Student: The target is a YfiR family protein from Enterobacterales.

Target sequence: MSAASLPLRSEVHPAAADPVLAAGVRQTVAGIISYTRWPHLKGVPRLCVFRSATYAAALDGIDAGPDLWQAIPVADVNQALAEQCDALYFGQESQRQQLEAIGAYLPRPLLTIAEQAADCSAGSAFCLKFTDDRVGFSVNLDSLSRSGVRVHPDVLMLASAGSNRHG

Starting minibinder: MDLDKVSDEVVVEAFKRLIAELSKREGLLVEVVGSKIRDWVLEAIESFGKKNPEWYELYLELVREVQ

Predicted complex (target, then binder):
Amino acid sequence: MSAASLPLRSEVHPAAADPVLAAGVRQTVAGIISYTRWPHLKGVPRLCVFRSATYAAALDGIDAGPDLWQAIPVADVNQALAEQCDALYFGQESQRQQLEAIGAYLPRPLLTIAEQAADCSAGSAFCLKFTDDRVGFSVNLDSLSRSGVRVHPDVLMLASAGSNRHG
Amino acid sequence: MDLDKVSDEVVVEAFKRLIAELSKREGLLVEVVGSKIRDWVLEAIESFGKKNPEWYELYLELVREVQ
């Protein structure tokens, strides 16, 4: 019986992009954007993606169908403010940094999505949630109400299409 | 029940509970936080009820529990 040689180690790596979660992030962001309306937008929204984001690469190309956004990588809040973004995808930015960016954009309509969120209590309107193989989100209604964009509530049922096997 | 007579706090809290319950039953990985946007919540409930009347009835039960 050689089970004693099995190494049970938790390897701590820098946040490496998991391909399943990366596809989930891309699909979730696409869904959120598809339910979002900007009052004066011409063409596709400019999605500014913070380089600190684990899944930034998943958002820099559109693999399926028509262009859903123009991805614009940004290094920090100052660069994001210079880019005239319609949406911000935060990576490791703190709630304070998120609020700073959001506040500087007011009254310009802005969709905000945070990849890392402790409790989604302030800052971005959408905060991603991850399991081993799925991507979901919290939506903060207070942040959304102040955003200047309109998001249709059917966004909450992005995963409910999976109930097809029950009926 | 006339939801127009239910307070904003109750409308939103019952909706958060509905989403939590649907997350358990349907495997959704979604949460709602915050305390504002009564009209958005009522629009959501109308849409959910058209798709699944049992969810609307569950929502009304949750409203009664929160009140």
């Amino acid at each position: 019986m050689s089970a004693a040689s099995l190494p049970l180690r938790s390897e701590v790596h820098p946040a490496a992009a998991d391909p399943v979660l990366a596809a989930g992030v891309r699909q979730t962001v696409a869904g959120i954007i598809s339910y979002t309306r900007w009052p004066h937008l011409k063409g596709v929204p400019r999605l500014c993606v913070f380089r600190s984001a684990t899944y930034a690469a998943a958002l820099d190309g559109i693999d399926a169908g028509p262009d859903l956004w123009q991805a614009i990588p940004v290094a920090d809040v100052n660069q994001a403010l210079a880019e005239q973004c319609d949406a911000l995808y935060f990576g490791q930015e703190s709630q304070r940094q998120q609020l700073e960016a959001i506040g500087a954009y007011l009254p310009r309509p802005l969709l905000t999505i945070a990849e890392q969120a402790a409790d989604c209590s302030a800052g971005s309107a959408f905060c991603l949630k991850f399991t081993d193989d799925r991507v979901g989100f919290s939506v903060n209604l207070d942040s959304l109400s102040r955003s200047g964009v309109r998001v249709h509530p059917d966004v909450l049922m992005l995963a409910s299409a999976g109930s097809n096997r029950h009926g | 029940m006339d939801l127009d007579k239910v307070s904003d706090e109750v409308v939103v809290e019952a909706f958060k509970r509905l989403i939590a319950e649907l997350s358990k039953r349907e495997g959704l990985l979604v949460e709602v936080v915050g305390s504002k946007i009564r009209d958005w919540v009522l629009e959501a409930i109308e849409s959910f009820g058209k798709k699944n009347p049992e969810w609307y009835e569950l929502y009304l039960e949750l409203v009664r529990e929160v009140q």

All structures and outcomes here are computed predictions, and none comes from an experiment.

What's the binding outcome of p.Lys36Ser?

Tutor: A predicted improvement. In a loop of the binder, Lys36 rests against the target's Asp142 and hydrogen-bonds to it through the backbone. Serine keeps that bond and adds one from its side chain, while binder Leu29 picks up contact with target Val135. A short hydroxyl side chain suits a nearby carboxylate, which may explain the gain. This mutant becomes the parent.

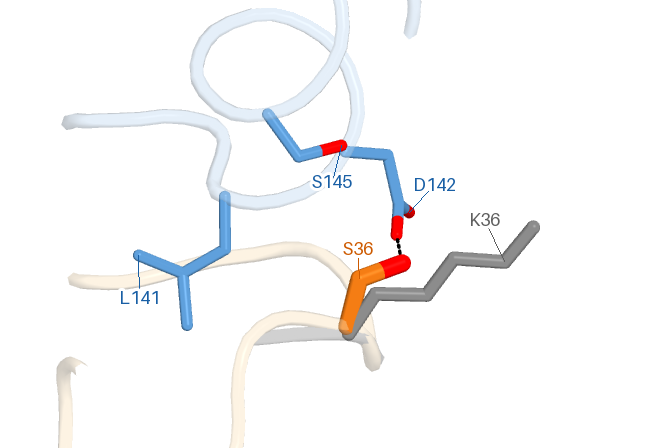
The p.Lys36Ser site with target Leu141, Asp142 and Ser145, showing the old side chain in gray, the new in orange and target residues in blue. The close-ups each come from a single predicted structure, whose polar contacts are dashed; the discussion ignores those that don't recur across predictions.

Student: Where does p.Phe48Gln land relative to the parent?

Tutor: Below it in predicted binding. Phe48, in the binder's second helix, lies against target Leu156 and Met157. Glutamine still touches Met157 and hydrogen-bonds to target Asp154, but both it and binder Ile19 lose Leu156. A backbone bond also appears between binder Leu29 and target Ala159. The added polar contacts apparently cannot replace the hydrophobic cover over Leu156, so Phe48 stays.

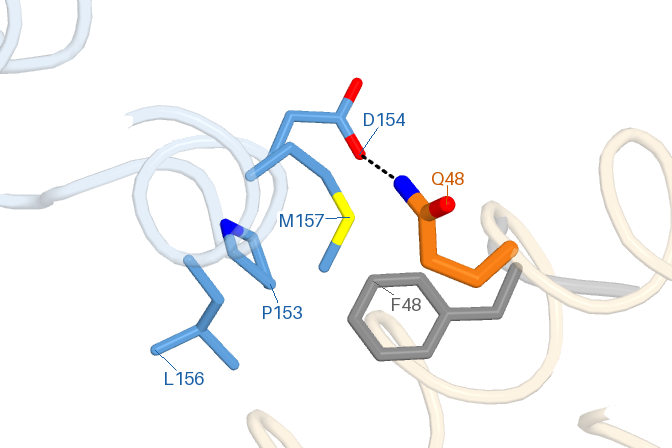
The p.Phe48Gln site with target Pro153, Asp154, Leu156 and Met157.

Student: Tell me whether p.Trp40Tyr affects how the binder binds the target.

Tutor: It seems to: predicted binding improves. Trp40, in the binder's second helix, contacts target Leu141, Leu144, Pro153 and Leu156 and hydrogen-bonds to the backbone of target Val151. Tyrosine keeps all of this except Leu156. Elsewhere, binder Leu22 reaches target Met157, although binder Leu29 leaves target Val135 and binder Ser36 loses its bonds to target Asp142. The smaller ring may fit more comfortably while still donating a hydrogen bond, but the contacts alone don't settle it. Tyr40 joins Ser36 in the parent.

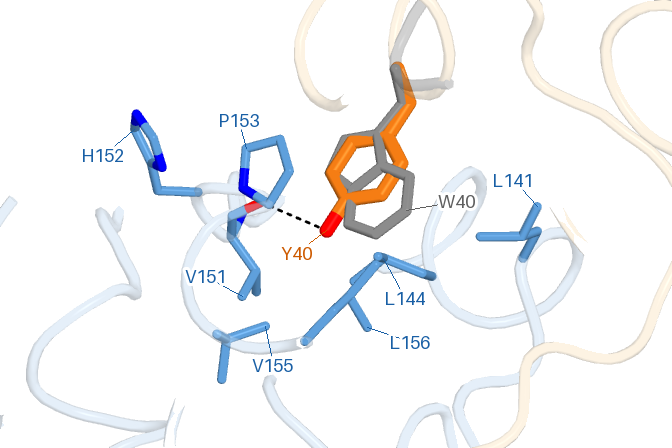
The p.Trp40Tyr site with target Leu141, Leu144, Val151, Pro153 and Leu156.

Student: Classify p.Leu29Phe as affinity-enhancing, affinity-reducing or neutral.

Tutor: Affinity-reducing, by prediction. The binder's loop residue Leu29 touches target Phe130, Thr131 and Gly136 and pairs its backbone with target Phe137. Phenylalanine retains these and also reaches target Lys129, Arg134 and Val135. Broader contact is no guarantee of a better fit, and the rigid ring may sit awkwardly on this partly polar surface. The parent keeps Leu29.

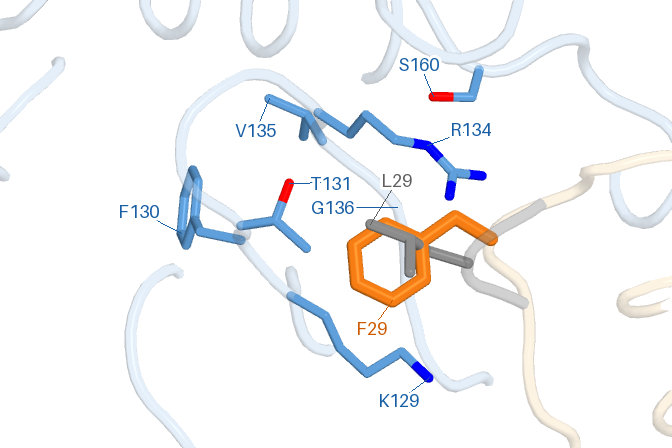
The p.Leu29Phe site with target Lys129, Phe130, Thr131, Arg134, Val135 and Gly136.

Student: What's the outcome of p.Ser35Lys?

Tutor: A reduction in modelled binding. In the current parent, the loop residue Ser35 hydrogen-bonds to target Asp142 through both backbone and side chain. Lysine keeps only the backbone bond and forms no salt bridge, despite its opposite charge. Losing the hydroxyl is a plausible cost, and the mutation is dropped.

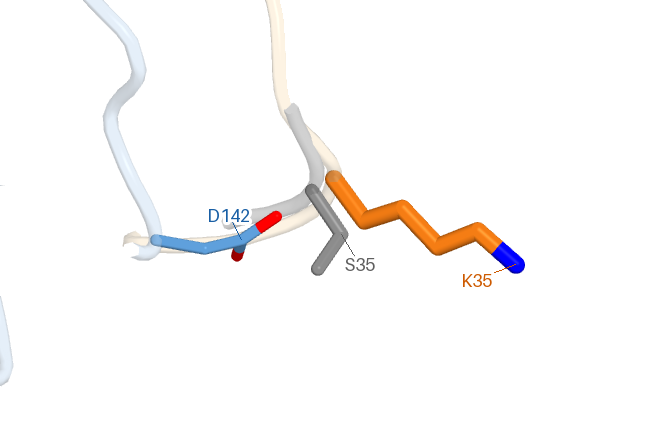
The p.Ser35Lys site beside target Asp142.

Student: Where does the p.Gly34Asn mutant land against the parent?

Tutor: Far below it, in the prediction. The binder's Gly34, in the loop just after its strand, only grazes target Asn140 and Asp142. Asparagine contacts target Ser121 and Asn140 and bonds to the backbones of target Ser121 and Leu141. Binder Ser35 also meets Leu141, and binder Ser36 regains its bonds to Asp142. These gains don't explain the fall. Perhaps the turn needs a backbone shape that glycine adopts more easily. Gly34 stays.

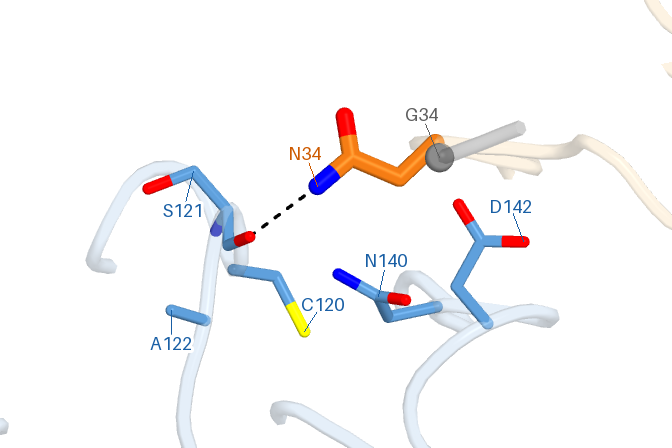
The p.Gly34Asn site with target Ser121, Asn140 and Asp142.

Student: Does p.Ser35Arg affect binding?

Tutor: It seems to: predicted binding weakens sharply. Like lysine, arginine keeps the backbone bond to target Asp142, gives up the side-chain bond and makes no salt bridge. Binder Leu28 also loses touch with target Ala159. Together these mutants suggest that a long, positive side chain suits this loop position poorly, even beside an acid. The parent keeps Ser35.

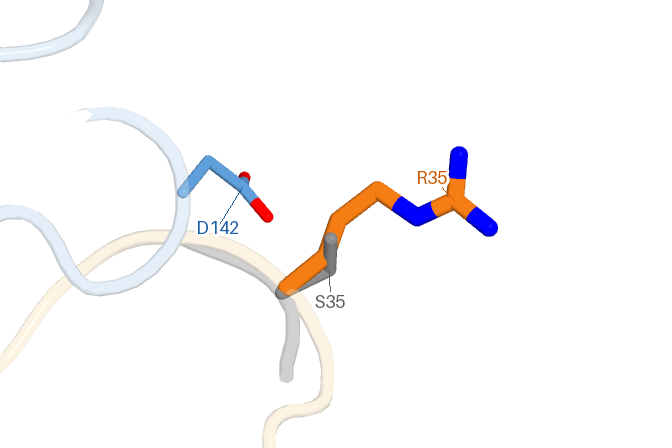
The p.Ser35Arg site beside target Asp142.

Student: How would you classify p.Ala44Pro for affinity?

Tutor: Strongly affinity-reducing, as computed. Ala44 sits within the binder's second helix, against target Pro153. Proline keeps that contact, but others disappear: binder Val32 with target Leu156, binder Tyr40 with Pro153, and binder Trp55 with target Met157. Proline is bulkier and lacks the amide hydrogen a helix relies on, so it probably disturbs how the helix sits. It is not carried forward.

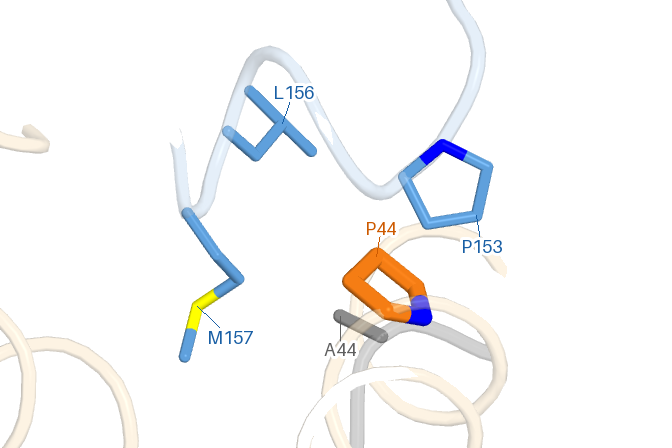
The p.Ala44Pro site with target Pro153, Leu156 and Met157.

Student: What's the binding outcome of p.Glu31Asp?

Tutor: No meaningful shift is predicted. Glu31, on the binder's strand, makes a salt bridge with target Lys129, touches and hydrogen-bonds to target Ser138, and pairs its backbone with target Phe137 and Val139. Aspartate does all the same things, so a shorter acid seems to reach well enough. The parent retains Glu31.

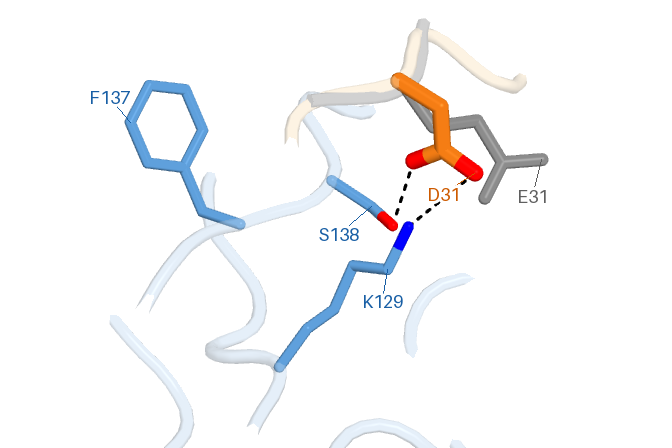
The p.Glu31Asp site with target Lys129, Phe137 and Ser138.

Student: Where does p.Ala44Arg land relative to the parent?

Tutor: Far below it in expected binding. Arginine still touches target Pro153 and now hydrogen-bonds to the backbone of target Val151. Binder Tyr40 loses its own bond to Val151, and both it and binder Glu43 come away from Pro153. The long side chain appears to displace its neighbours, so Ala44 stays.

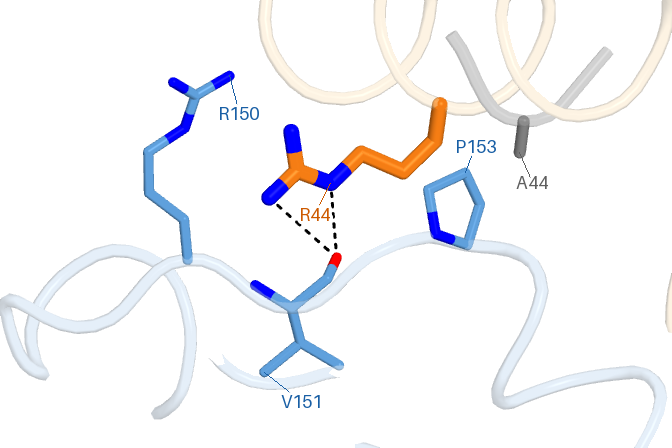
The p.Ala44Arg site with target Arg150, Val151 and Pro153.

Student: Tell me whether p.Ala44Gln affects binding.

Tutor: It seems to: modelled binding weakens greatly. Glutamine touches target Pro153 as alanine does, but binder Glu43 loses Pro153 and binder Leu22 loses target Met157. Glutamine is uncharged and comfortable in helices, which points to size as the likely problem. The parent is unchanged.

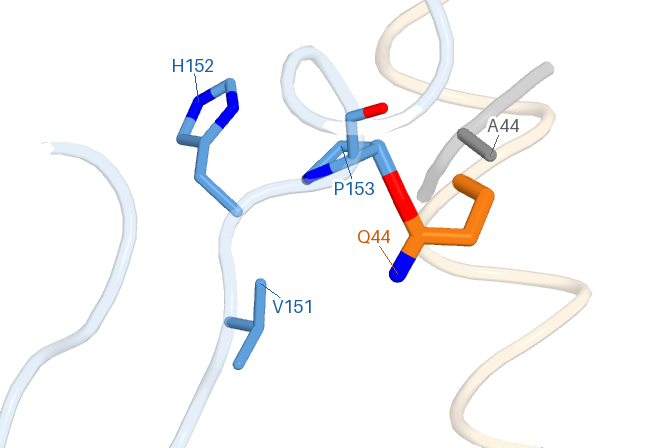
The p.Ala44Gln site with target Val151, His152 and Pro153.

Student: Is p.Ala44Asp affinity-enhancing, affinity-reducing or neutral?

Tutor: It is predicted to reduce affinity by a wide margin. Aspartate stays against target Pro153, but binder Tyr40 loses target Leu141 and Pro153, and binder Ser47 no longer bonds to target Asp154. A negative charge near Asp154 may add to the trouble, though every replacement tried here is larger than alanine. The helix probably needs a close approach to Pro153, and the parent keeps Ala44.

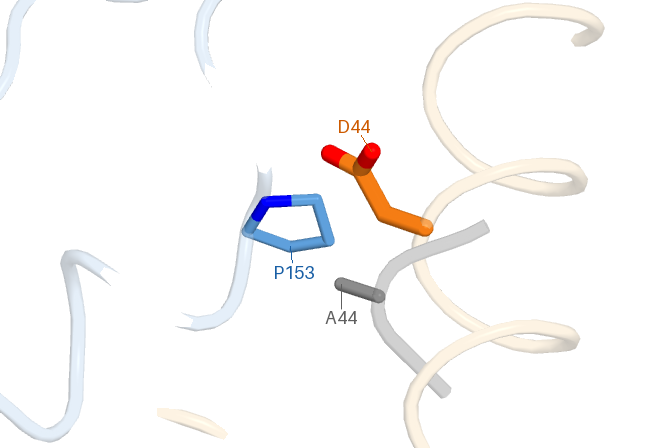
The p.Ala44Asp site beside target Pro153.

Student: What's the outcome of p.Glu31Asn?

Tutor: A large predicted reduction. Asparagine preserves the backbone pairing with target Phe137 and Val139 and still touches target Ser138, but loses the hydrogen bond to Ser138 and the salt bridge with target Lys129. Aspartate is nearly the same size and is tolerated, so the negative charge looks like the important feature. Glu31 stays.

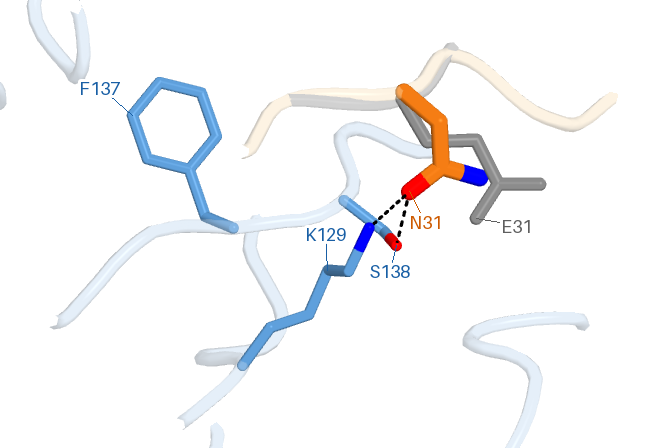
The p.Glu31Asn site with target Lys129, Phe137 and Ser138.

Student: Where does p.Glu26Asn stand against the parent?

Tutor: Far below it, as modelled. Neither residue makes lasting contact with the target from this position in the binder's first helix, so the contacts offer no explanation. Asparagine favors helices less than glutamate does and might unsettle the following loop, which does meet the target. The mutation is left out.

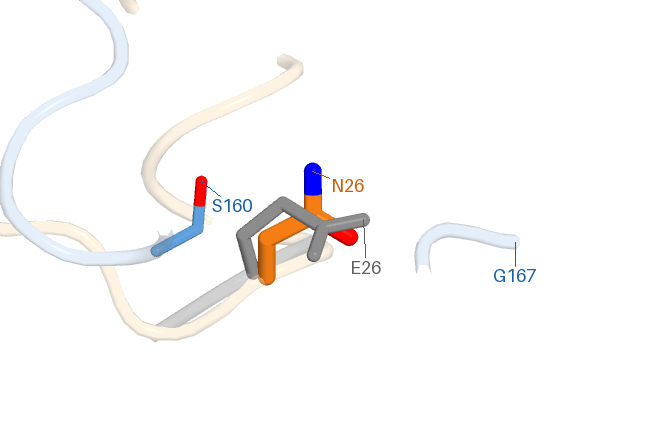
The p.Glu26Asn site with target Ser160 and Gly167.

Student: Does p.Val30Met affect how the binder binds?

Tutor: It seems to: computed binding is much weaker. Val30, on the binder's strand, nestles against target Phe137 and Leu156. Methionine keeps both and reaches target Ala159, and binder Ser36 regains its bonds to target Asp142. However, binder Ile19 loses Leu156, while binder Leu22 and Leu28 lose target Met157. The longer side chain may wedge the first helix away from this hydrophobic patch. Val30 stays.

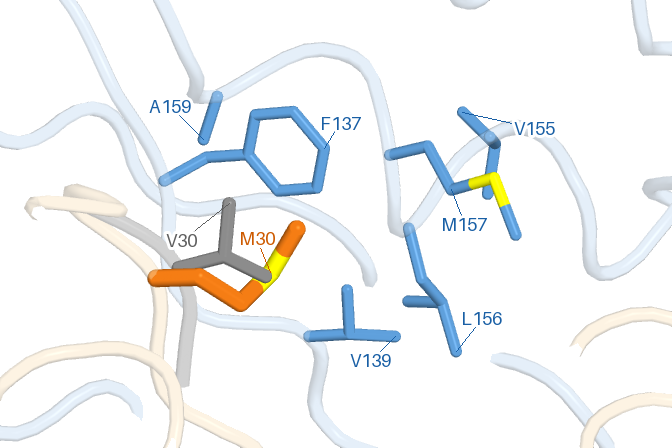
The p.Val30Met site with target Phe137, Leu156, Met157 and Ala159.

Student: Classify p.Ile37Gly as affinity-enhancing, affinity-reducing or neutral.

Tutor: Strongly affinity-enhancing, by prediction. In the parent, the loop residue Ile37 touches only target Ser145. Glycine has no stable target contact, but binder Ser36 recovers its backbone and side-chain bonds to target Asp142. Those bonds also return in mutants that fare badly, so they are unlikely to be the whole reason. Removing a branched side chain may let the loop settle with less strain. This mutant becomes the parent.

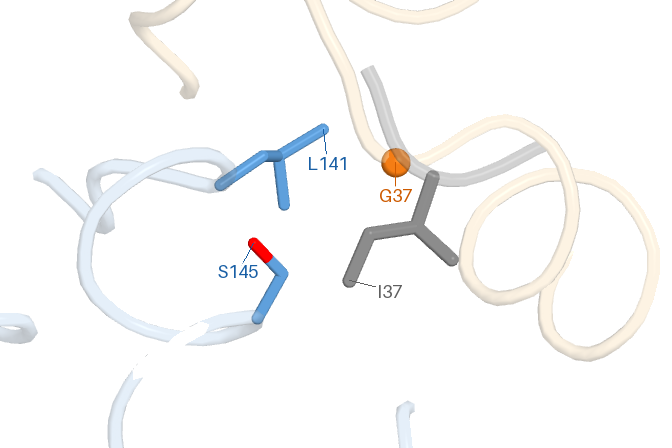
The p.Ile37Gly site with target Leu141 and Ser145.

Student: Which design comes out best overall?

Tutor: The one carrying p.Lys36Ser + p.Ile37Gly + p.Trp40Tyr. Its predicted binding is far better than the starting design's, and its interface is modelled with confidence.

Final sequence: MDLDKVSDEVVVEAFKRLIAELSKREGLLVEVVGSSGRDYVLEAIESFGKKNPEWYELYLELVREVQ

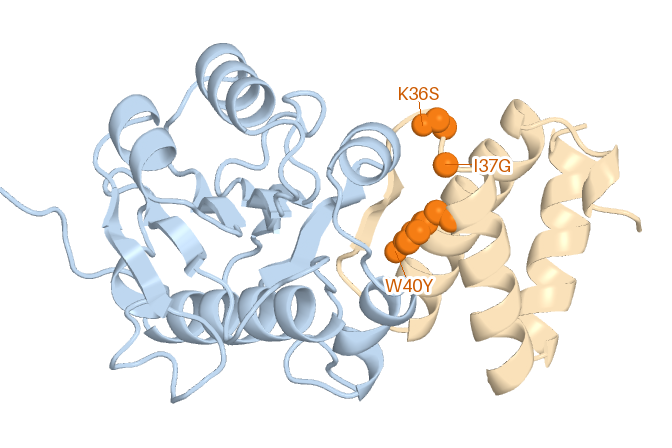
The whole final complex, with the target pale blue, the binder pale orange and the side chains that differ from the start as orange spheres.

Student: So what does this target want from a binder?

Tutor: The predictions favor a binder whose residues 29 to 33 pair backbone to backbone with target Phe137, Val139 and Leu141. Along that stretch they prefer leucine at 29, a compact valine at 30, and an acid of either length at 31, facing target Lys129 and Ser138.

They also favor hydrophobic cover over target Leu156 and Met157, supplied by binder Phe15, Ile19, Val30, Val32, Phe48 and Trp55. In the binder's second helix, tyrosine at 40 combines ring packing with a bond to target Val151, and a small alanine at 44 sits against target Pro153. Binder Ser47 and Lys51 meet target Asp154, though neither is varied here. Near target Asp142, the preferred binder loop is small and flexible, with glycines at 34 and 37 and serines at 35 and 36.

On the binder, the predictions argue against added bulk at 29, 30, 34 or 44, long positive side chains at 35, loss of the charge at 31, a polar glutamine at 48 and asparagine at 26. Extra contacts do not reliably help, particularly when neighbouring residues lose theirs.